The surface covered by this nanobody is largely hydrophobic: strands that present tryptophan, methionine and leucine side chains, bordered by helices, a proline-bearing loop and the C-terminal tail. It belongs to a guanylate kinase-like domain-containing protein from a Patescibacteria bacterium.

Target: MRLLISLSGRTGTQKDEILCELQRLTGVTRFARGETTKSIRHSDVRNVSWSHTKAAYEAMKTRGSFLWSTRYAGNDYGMSIDSLEFALANGRDELVIGLTSIVPSVAEQLQEAAESMKGGPVWYMPFYVLSAHESLMRRRWSTGLLYKDRRTPERLFEEKSWYQEARNSPVCFQFVRNNVSPEHTARRILHRLGIQPLS

Starting nanobody: EVQLVESGGGLVQAGGSLRLSCAASGFTFSPAFFYWYRQAPGKEREWVAAINLLGRTQYADSVKGRFTISRDNSKNTVYLQMNSLKPEDTAVYYCNVQDAINVRDPRNYWGQGTQVTVSS

Predicted starting complex, target first:
């Protein structure tokens, strides 16, 4: 069986920490690492993304190396077919769990790419990690009123539509809160998937 | 005890149709994922089609557009409708349930298989 689990969510939802807990709790997972121009800091989780210079990223884009590429909050983000293939490389008769982080708008492209892979079926399992704000203000999100009352950085403003994009997505996102710890959230995700974690 | 029982195989002329069934029993809940595999004489077993609990389907390129997988969750039964059959479709067809309840010991259940023979 091959599963691809993606996490989406606004800055501050600890998606990368949750992905690392999923890897730890299953022991059999691989990252479909994103390609980015964002600098990797000491506190960042290295297994989730490859950081590139802007010139190197543009060279990859010009060569057509990306399944998708987007620009968000002054940085570029993309995914190569090679990264997806690495994460879902089939060992014999084993459970394969690929892990990735995406913006909600590319989830359909990711599902199509995963389902087009050779070597049998891939089941795509998209999750959206709710911010405390999104959990509290879900009904008012479509009006946009709360976003105009707060001066936010451009990247945070771009994130304001992501909850609705996930809600309206044909890939049927599952929604989770990270209100205790990344480990607790990872265990909740595995429970919803019917996967017993390593104790 | 988990059991998977395939039926509906037989001899058919090229261009004909068959419908395979797989009845699943002994599961506490409906299986999340059903698979069809086939094995021709002297060849490796190959994946044919898959369906999840929500009815989303996937197919091998060799059968896409000719075969349709479906399921009846009330009966824990999966079906394979095979149309426009070719001699190359001749194989033993196996029903499969893959269960990942324990990541250290994932469970993989197979039926006994049903023979499909397509004559030219």
């Amino acid at each position: 069986m091959r599963l691809l689990i993606s996490l989406s969510g606004r800055t501050g939802t600890q998606k990368d920490e949750i992905l690392c807990e999923l890897q730890r709790l299953t022991g059999v997972t691989r990252f479909a690492r994103g390609e980015t121009t964002k600098s990797i800091r000491h506190s960042d989780v290295r297994n989730v993304s490859w950081s590139h210079t802007k010139a190197a990223y543009e060279a990859m884009k010009t060569r057509g190396s990306f399944l998708w590429s987007t620009r968000y909050a002054g940085n570029d983000y993309g995914m190569s077919i090679d990264s997806l293939e690495f994460a879902l490389a089939n060992g014999r008769d084993e459970l394969v769990i690929g892990l990735t982080s995406i913006v909600p708008s590319v989830a359909e492209q990711l599902q199509e790419a995963a389902e087009s892979m050779k070597g049998g079926p891939v089941w795509y399992m998209p999750f959206y990690v709710l911010s405390a704000h999104e959990s509290l203000m879900r009904r008012r999100w479509s009006t946009g009123l709360l976003y105009k009352d707060r001066r936010t950085p451009e990247r945070l403003f771009e994130e304001k539509s992501w909850y609705q994009e996930a809600r309206n997505s044909p890939v049927c996102f599952q929604f989770v809160r990270n209100n205790v710890s990344p480990e607790h959230t990872a265990r909740r995700i595995l429970h919803r998937l019917g996967i017993q974690p390593l104790s | 005890e988990v059991q998977l029982v395939e039926s509906g195989g037989g001899l058919v002329q090229a261009g004909g149709s068959l419908r395979l069934s797989c009845a699943a029993s002994g599961f506490t809940f409906s299986p999340a994922f059903f698979y069809w595999y086939r094995q021709a004489p002297g060849k490796e077993r190959e994946w044919v089609a898959a369906i999840n609990l929500l009815g989303r389907t996937q197919y091998a390129d060799s059968v896409k557009g000719r075969f349709t997988i479906s399921r009846d969750n009330s009966k824990n039964t999966v079906y394979l409708q095979m149309n426009s059959l070719k001699p190359e479709d001749t194989a033993v067809y196996y029903c499969n349930v893959q269960d990942a309840i324990n990541v250290r010991d994932p469970r993989n259940y197979w039926g006994q298989g049903t023979q499909v023979t397509v004559s030219s």

Structures and outcomes here are computed rather than measured, with each swap's effect inferred from a prediction of the interface. Every step modifies the incumbent, the best design so far, and is compared with it. Numbering runs sequentially along each chain, without an antibody scheme.

## Step 1: R56S

Problem: What happens when R56S shortens an arginine in the binder's CDR2?

Solution: The modelled interaction gets much weaker. Arg56 hydrogen-bonds to the target's Gln111 and forms a salt bridge with Glu115. Serine probably lacks the reach, and the variant cannot be placed reliably.

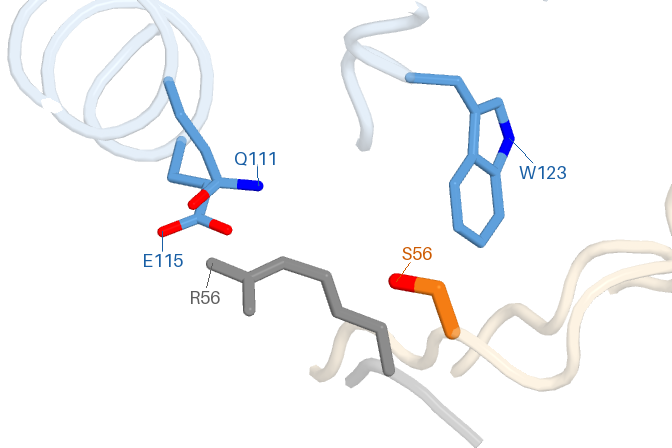
R56S, with the old side chain gray, the new one orange, and target Gln111, Glu115 and Trp123 blue. In every panel, a dashed line is a polar contact in that particular model; some don't hold up in repeat predictions, and the text doesn't count them.

## Step 2: Y35M

Problem: How does Y35M, in CDR1, fare?

Solution: It is predicted to be strongly deleterious. Tyr35 rests on target Pro121 and hydrogen-bonds to Trp123. Methionine has neither ring nor hydroxyl, which may be why no dependable binding mode emerges.

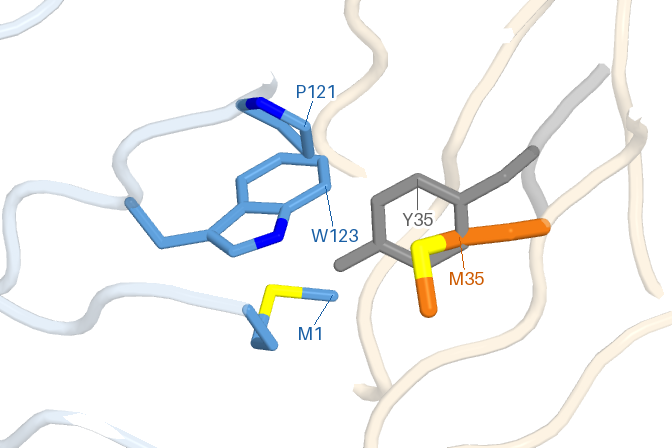
Y35M beside target Met1, Pro121 and Trp123.

## Step 3: Q58K

Problem: What does Q58K, a new positive charge in CDR2, do?

Solution: It gives a far poorer predicted binder, with uncertain placement. Gln58 lies against target Glu115 and Pro121 and hydrogen-bonds to the Val122 backbone. Lysine probably cannot reproduce that amide's bonding, despite the nearby acid.

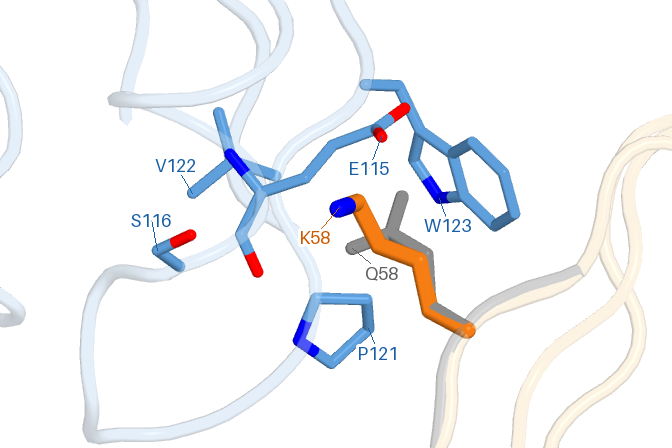
Q58K laid onto the earlier design's pose, near target Glu115, Pro121 and Val122.

## Step 4: A100I

Problem: Does enlarging a CDR3 alanine with A100I matter?

Solution: The swap is predicted to be neutral. Alanine touches target Leu95, while isoleucine also reaches Met1 and Ile195. The extra hydrophobic contact brings no evident advantage, so alanine stays.

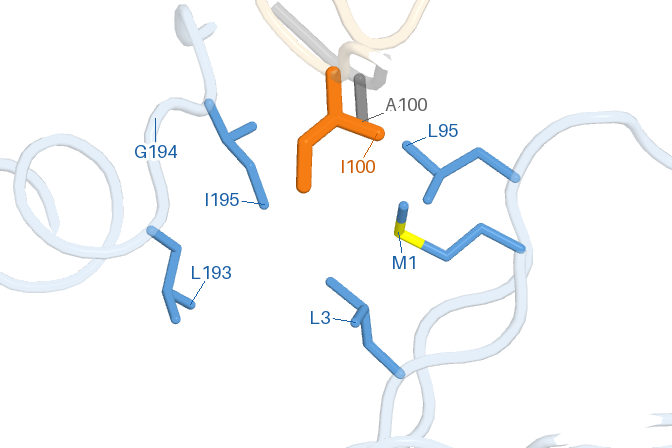
A100I among target Met1, Leu95 and Ile195.

## Step 5: F33Y, N52Q, N102A

Problem: What follows from F33Y, N52Q and N102A, one in each CDR?

Solution: Predicted binding falls sharply, leaving no trustworthy pose. In the incumbent, Phe33 sits on target Met1, Trp123 and Met125, Asn52 meets Trp123, and Asn102 grazes Gln196. A hydroxyl may suit that greasy patch poorly, but no single swap can be blamed.

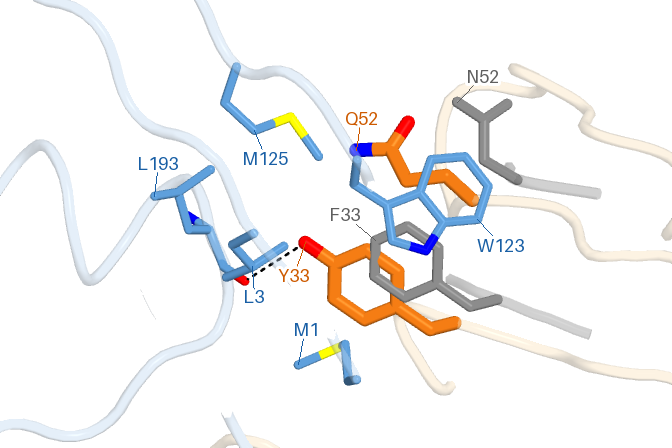
F33Y and N52Q near target Met1, Trp123 and Met125.

## Step 6: I51E

Problem: How does the design respond when I51E puts an acid in CDR2?

Solution: The modelled interaction gets stronger, making this the incumbent. Either side chain only brushes target Trp123, so the effect may be indirect. Binder Asn52 and Leu53 gain contacts with target Met125 and Leu193, respectively, while Ala50 loses its packing against Pro121 and Arg56 against Gln111.

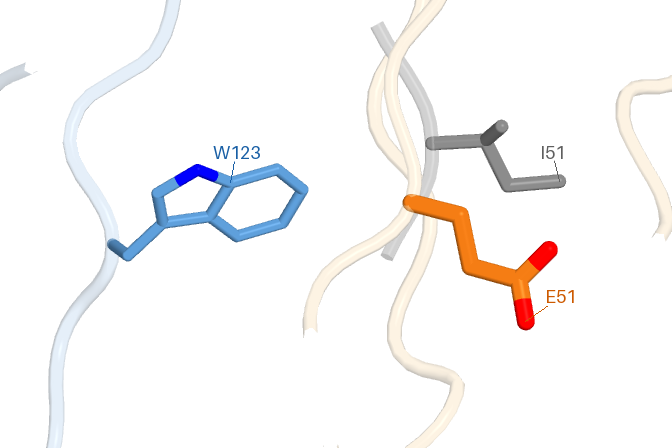
I51E beside target Trp123.

## Step 7: P31I

Problem: What comes of replacing the CDR1 proline through P31I?

Solution: The result is a better predicted binder and is carried forward. Proline has no consistent partner, whereas isoleucine reaches Gly194 in the target's tail, plausibly extending the packed surface.

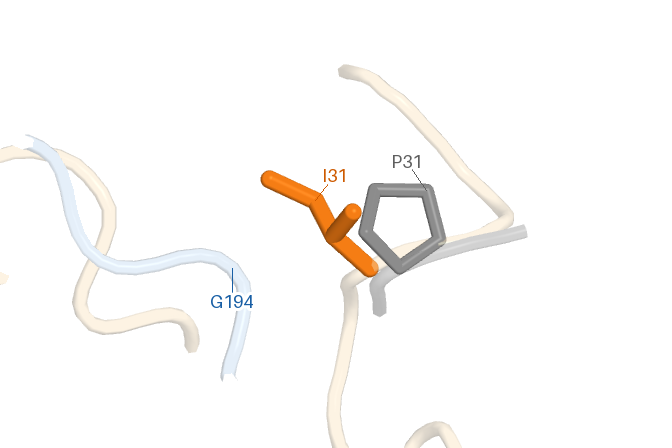
P31I beside target Gly194.

## Step 8: E51I, L54F, I101A

Problem: How do the reversal E51I, its CDR2 neighbour L54F and CDR3's I101A work together?

Solution: The combination is predicted to be beneficial, and all three are kept. Leu54 only skims the target, but Phe54 settles against Met125, Gln174 and Leu193. Position 51 still hardly meets Trp123. The backbone hydrogen bond to target Gln196 shifts from binder residue 101 to Ala100, and binder Val103 leaves target Thr26. The ring is a plausible contributor, though this step cannot separate the swaps.

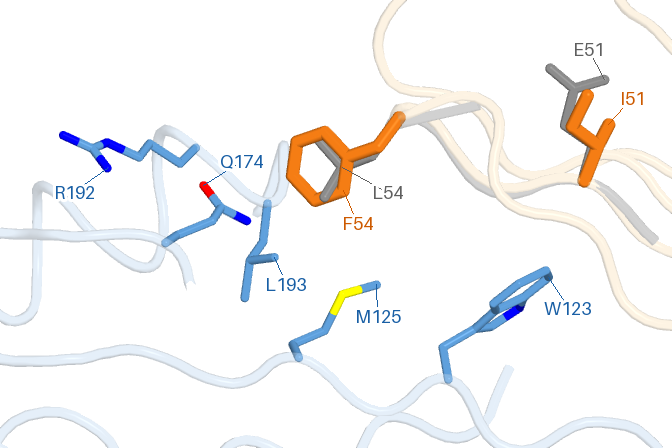
L54F and E51I with target Trp123, Met125, Gln174 and Leu193.

## Step 9: A100L

Problem: What about A100L in the revised CDR3?

Solution: Predicted binding weakens. Leucine retains alanine's contacts with target Leu95, Ile195 and Gln196 and adds Met1, so lost contacts do not explain the decline. As with isoleucine, touching more does not help.

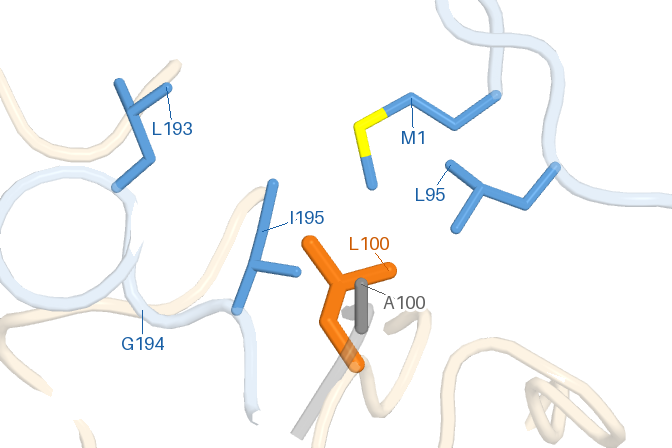
A100L among target Met1, Leu95 and Ile195.

## Step 10: D105N

Problem: What happens when D105N removes a CDR3 charge?

Solution: The modelled interaction becomes far weaker. Neither residue steadily touches the target, but binder Ala100 loses target Ile195 and cedes the Gln196 hydrogen bond to Ala101. Aspartate may help shape the loop.

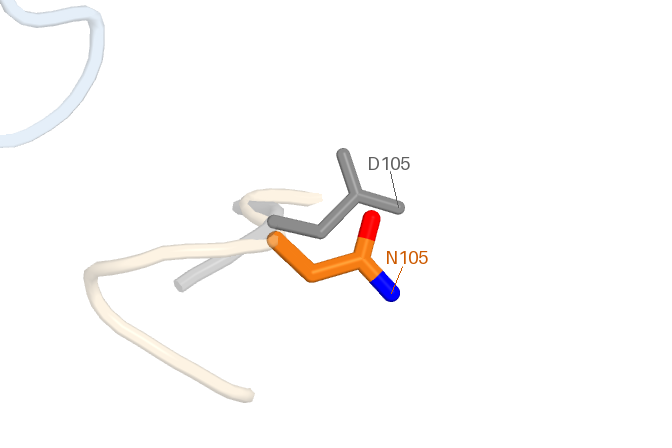
D105N, with no target residue close enough to draw.

## Step 11: I51N

Problem: How does a small amide, I51N, fare in CDR2?

Solution: It makes a much poorer predicted binder. The marginal contact with target Trp123 persists, while binder Ile31 loses target Gly194. Since glutamate helps in step 6, polarity alone is no explanation, and the size of the drop remains unclear.

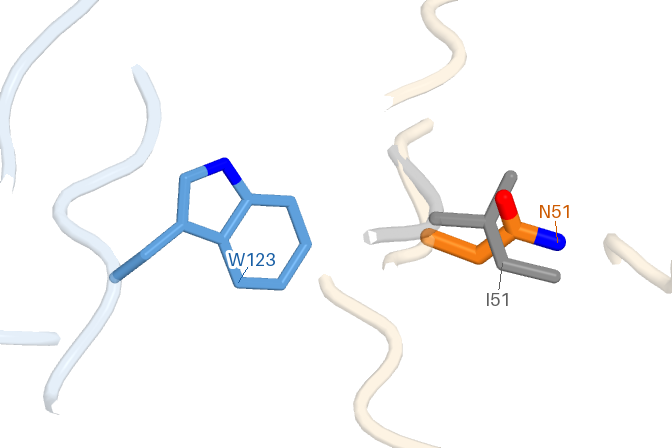
I51N beside target Trp123.

## Step 12: R56N, D99S, A100L

Problem: What do R56N, D99S and A100L do across CDR2 and CDR3?

Solution: Together they are predicted to be deleterious. In the incumbent, Arg56 now hydrogen-bonds to the backbone of target Val171, a link asparagine loses. Ser99 gives up aspartate's faint touch on target Met1, and Leu100 holds none of alanine's contacts. Each swap's share is unresolved.

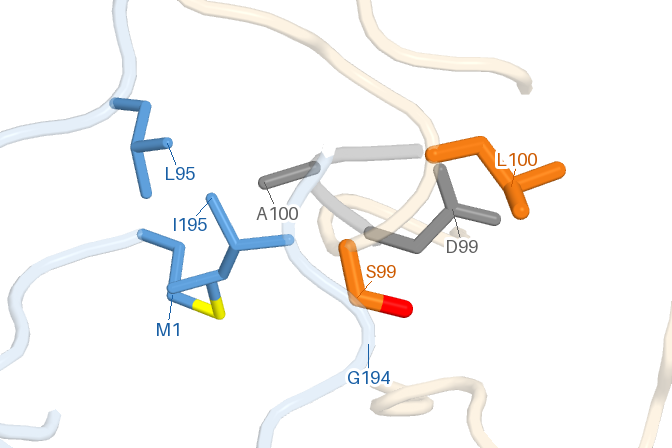
A100L and D99S near target Met1, Leu95 and Ile195.

## Step 13: F54V

Problem: Does F54V, trading a CDR2 ring for a small branched side chain, change anything?

Solution: Yes, the modelled interaction gets weaker. Valine loses phenylalanine's contacts with target Met125, Gln174 and Leu193. This single swap supports the idea that a large ring spans that patch better than valine or leucine.

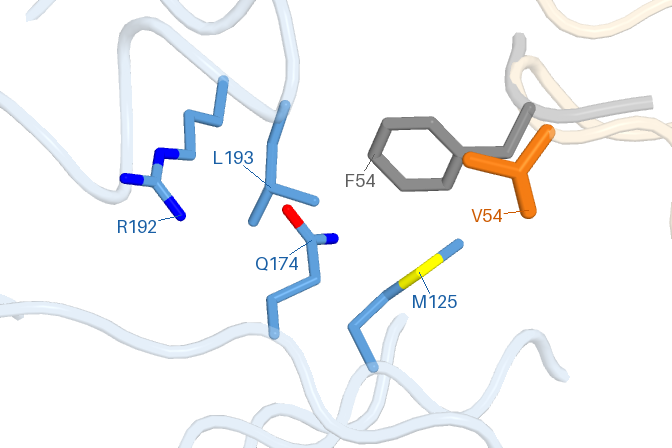
F54V facing target Met125, Gln174 and Leu193.

## Step 14: Q58P, V103L, R104Y

Problem: What results from Q58P in CDR2 with V103L and R104Y in CDR3?

Solution: The trio is predicted to be severely deleterious. Pro58 preserves glutamine's packing but loses the hydrogen bond to target Val122. Leu103 trades target Leu95 for Thr26, Ile195 and Pro197, while Tyr104 meets Leu198 as arginine does. The missing bond would fit step 3, but its effect is not isolated.

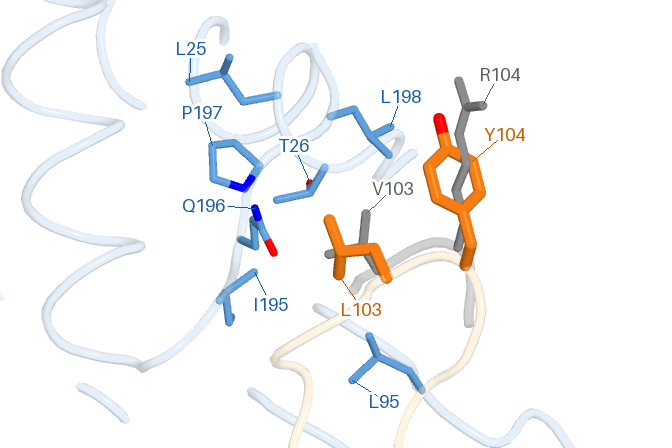
V103L and R104Y near target Thr26, Leu95, Pro197 and Leu198.

## Step 15: P106N

Problem: How does CDR3 take to P106N?

Solution: This variant is a poorer predicted binder. Proline lies against target Glu94 and Leu95, and asparagine keeps only Leu95. Binder Ala100 also loses target Ile195 and Gln196, suggesting that proline's rigidity positions the loop.

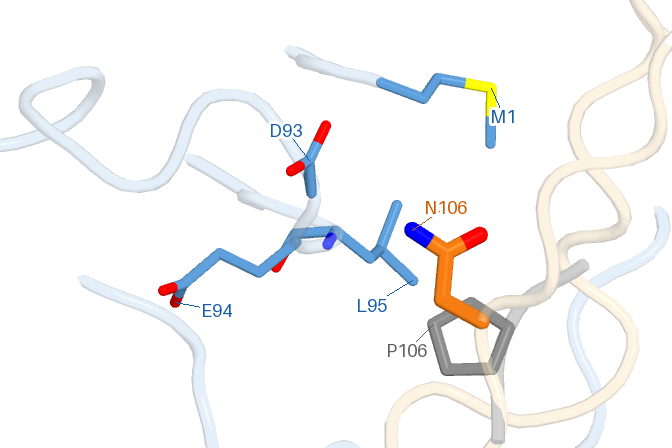
P106N beside target Glu94 and Leu95.

## Step 16: I31G, R56G, D99L

Problem: What is the joint effect of I31G, R56G and D99L, spread over the three CDRs?

Solution: Predicted binding declines. The glycines forfeit Ile31's contact with target Gly194 and Arg56's bond to Val171, and Leu99 finds no steady partner. Lost side chains and added flexibility could both contribute.

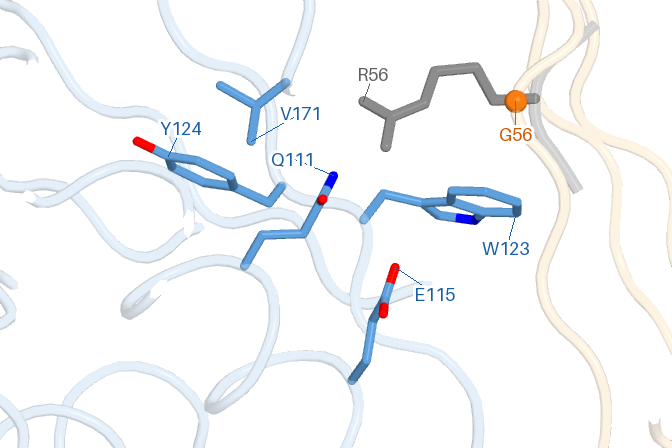
R56G near target Gln111, Trp123 and Val171.

## What the target wants

The best design comes from step 8. It differs from the start by P31I, L54F and I101A, and is a far better predicted binder with a confidently modelled interface.

Final nanobody: EVQLVESGGGLVQAGGSLRLSCAASGFTFSIAFFYWYRQAPGKEREWVAAINLFGRTQYADSVKGRFTISRDNSKNTVYLQMNSLKPEDTAVYYCNVQDAANVRDPRNYWGQGTQVTVSS

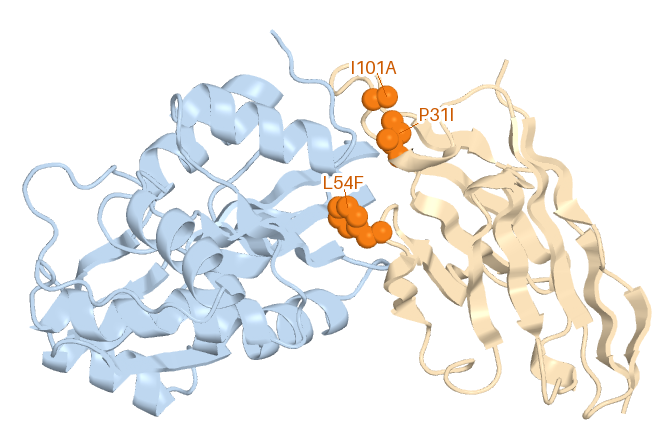
The final complex, with the target pale blue, the binder pale orange and side chains that differ from the start as orange spheres.

The predictions favor aromatic side chains over the target's strands and adjoining loop: binder Phe33 on Met1, Leu3, Trp123 and Met125, Tyr35 on Pro121 and Trp123, and Phe54 on Met125, Gln174 and Leu193. Around these they favor polar side chains that reach the target's backbone, Gln58 to Val122 and Arg56 to Val171.

Along the target's tail and Leu95, they favor nonpolar packing from binder Ile31, Ala100, Val103 and Pro106, with a backbone hydrogen bond to target Gln196. In the binder, they argue against shortening residues 54 or 56, replacing Tyr35, Gln58 or Pro106, and adding bulk at 100, which is neutral at best. They also disfavor asparagine at 51 or in place of Asp105, a reminder that residues with little or no target contact can still matter greatly to predicted binding.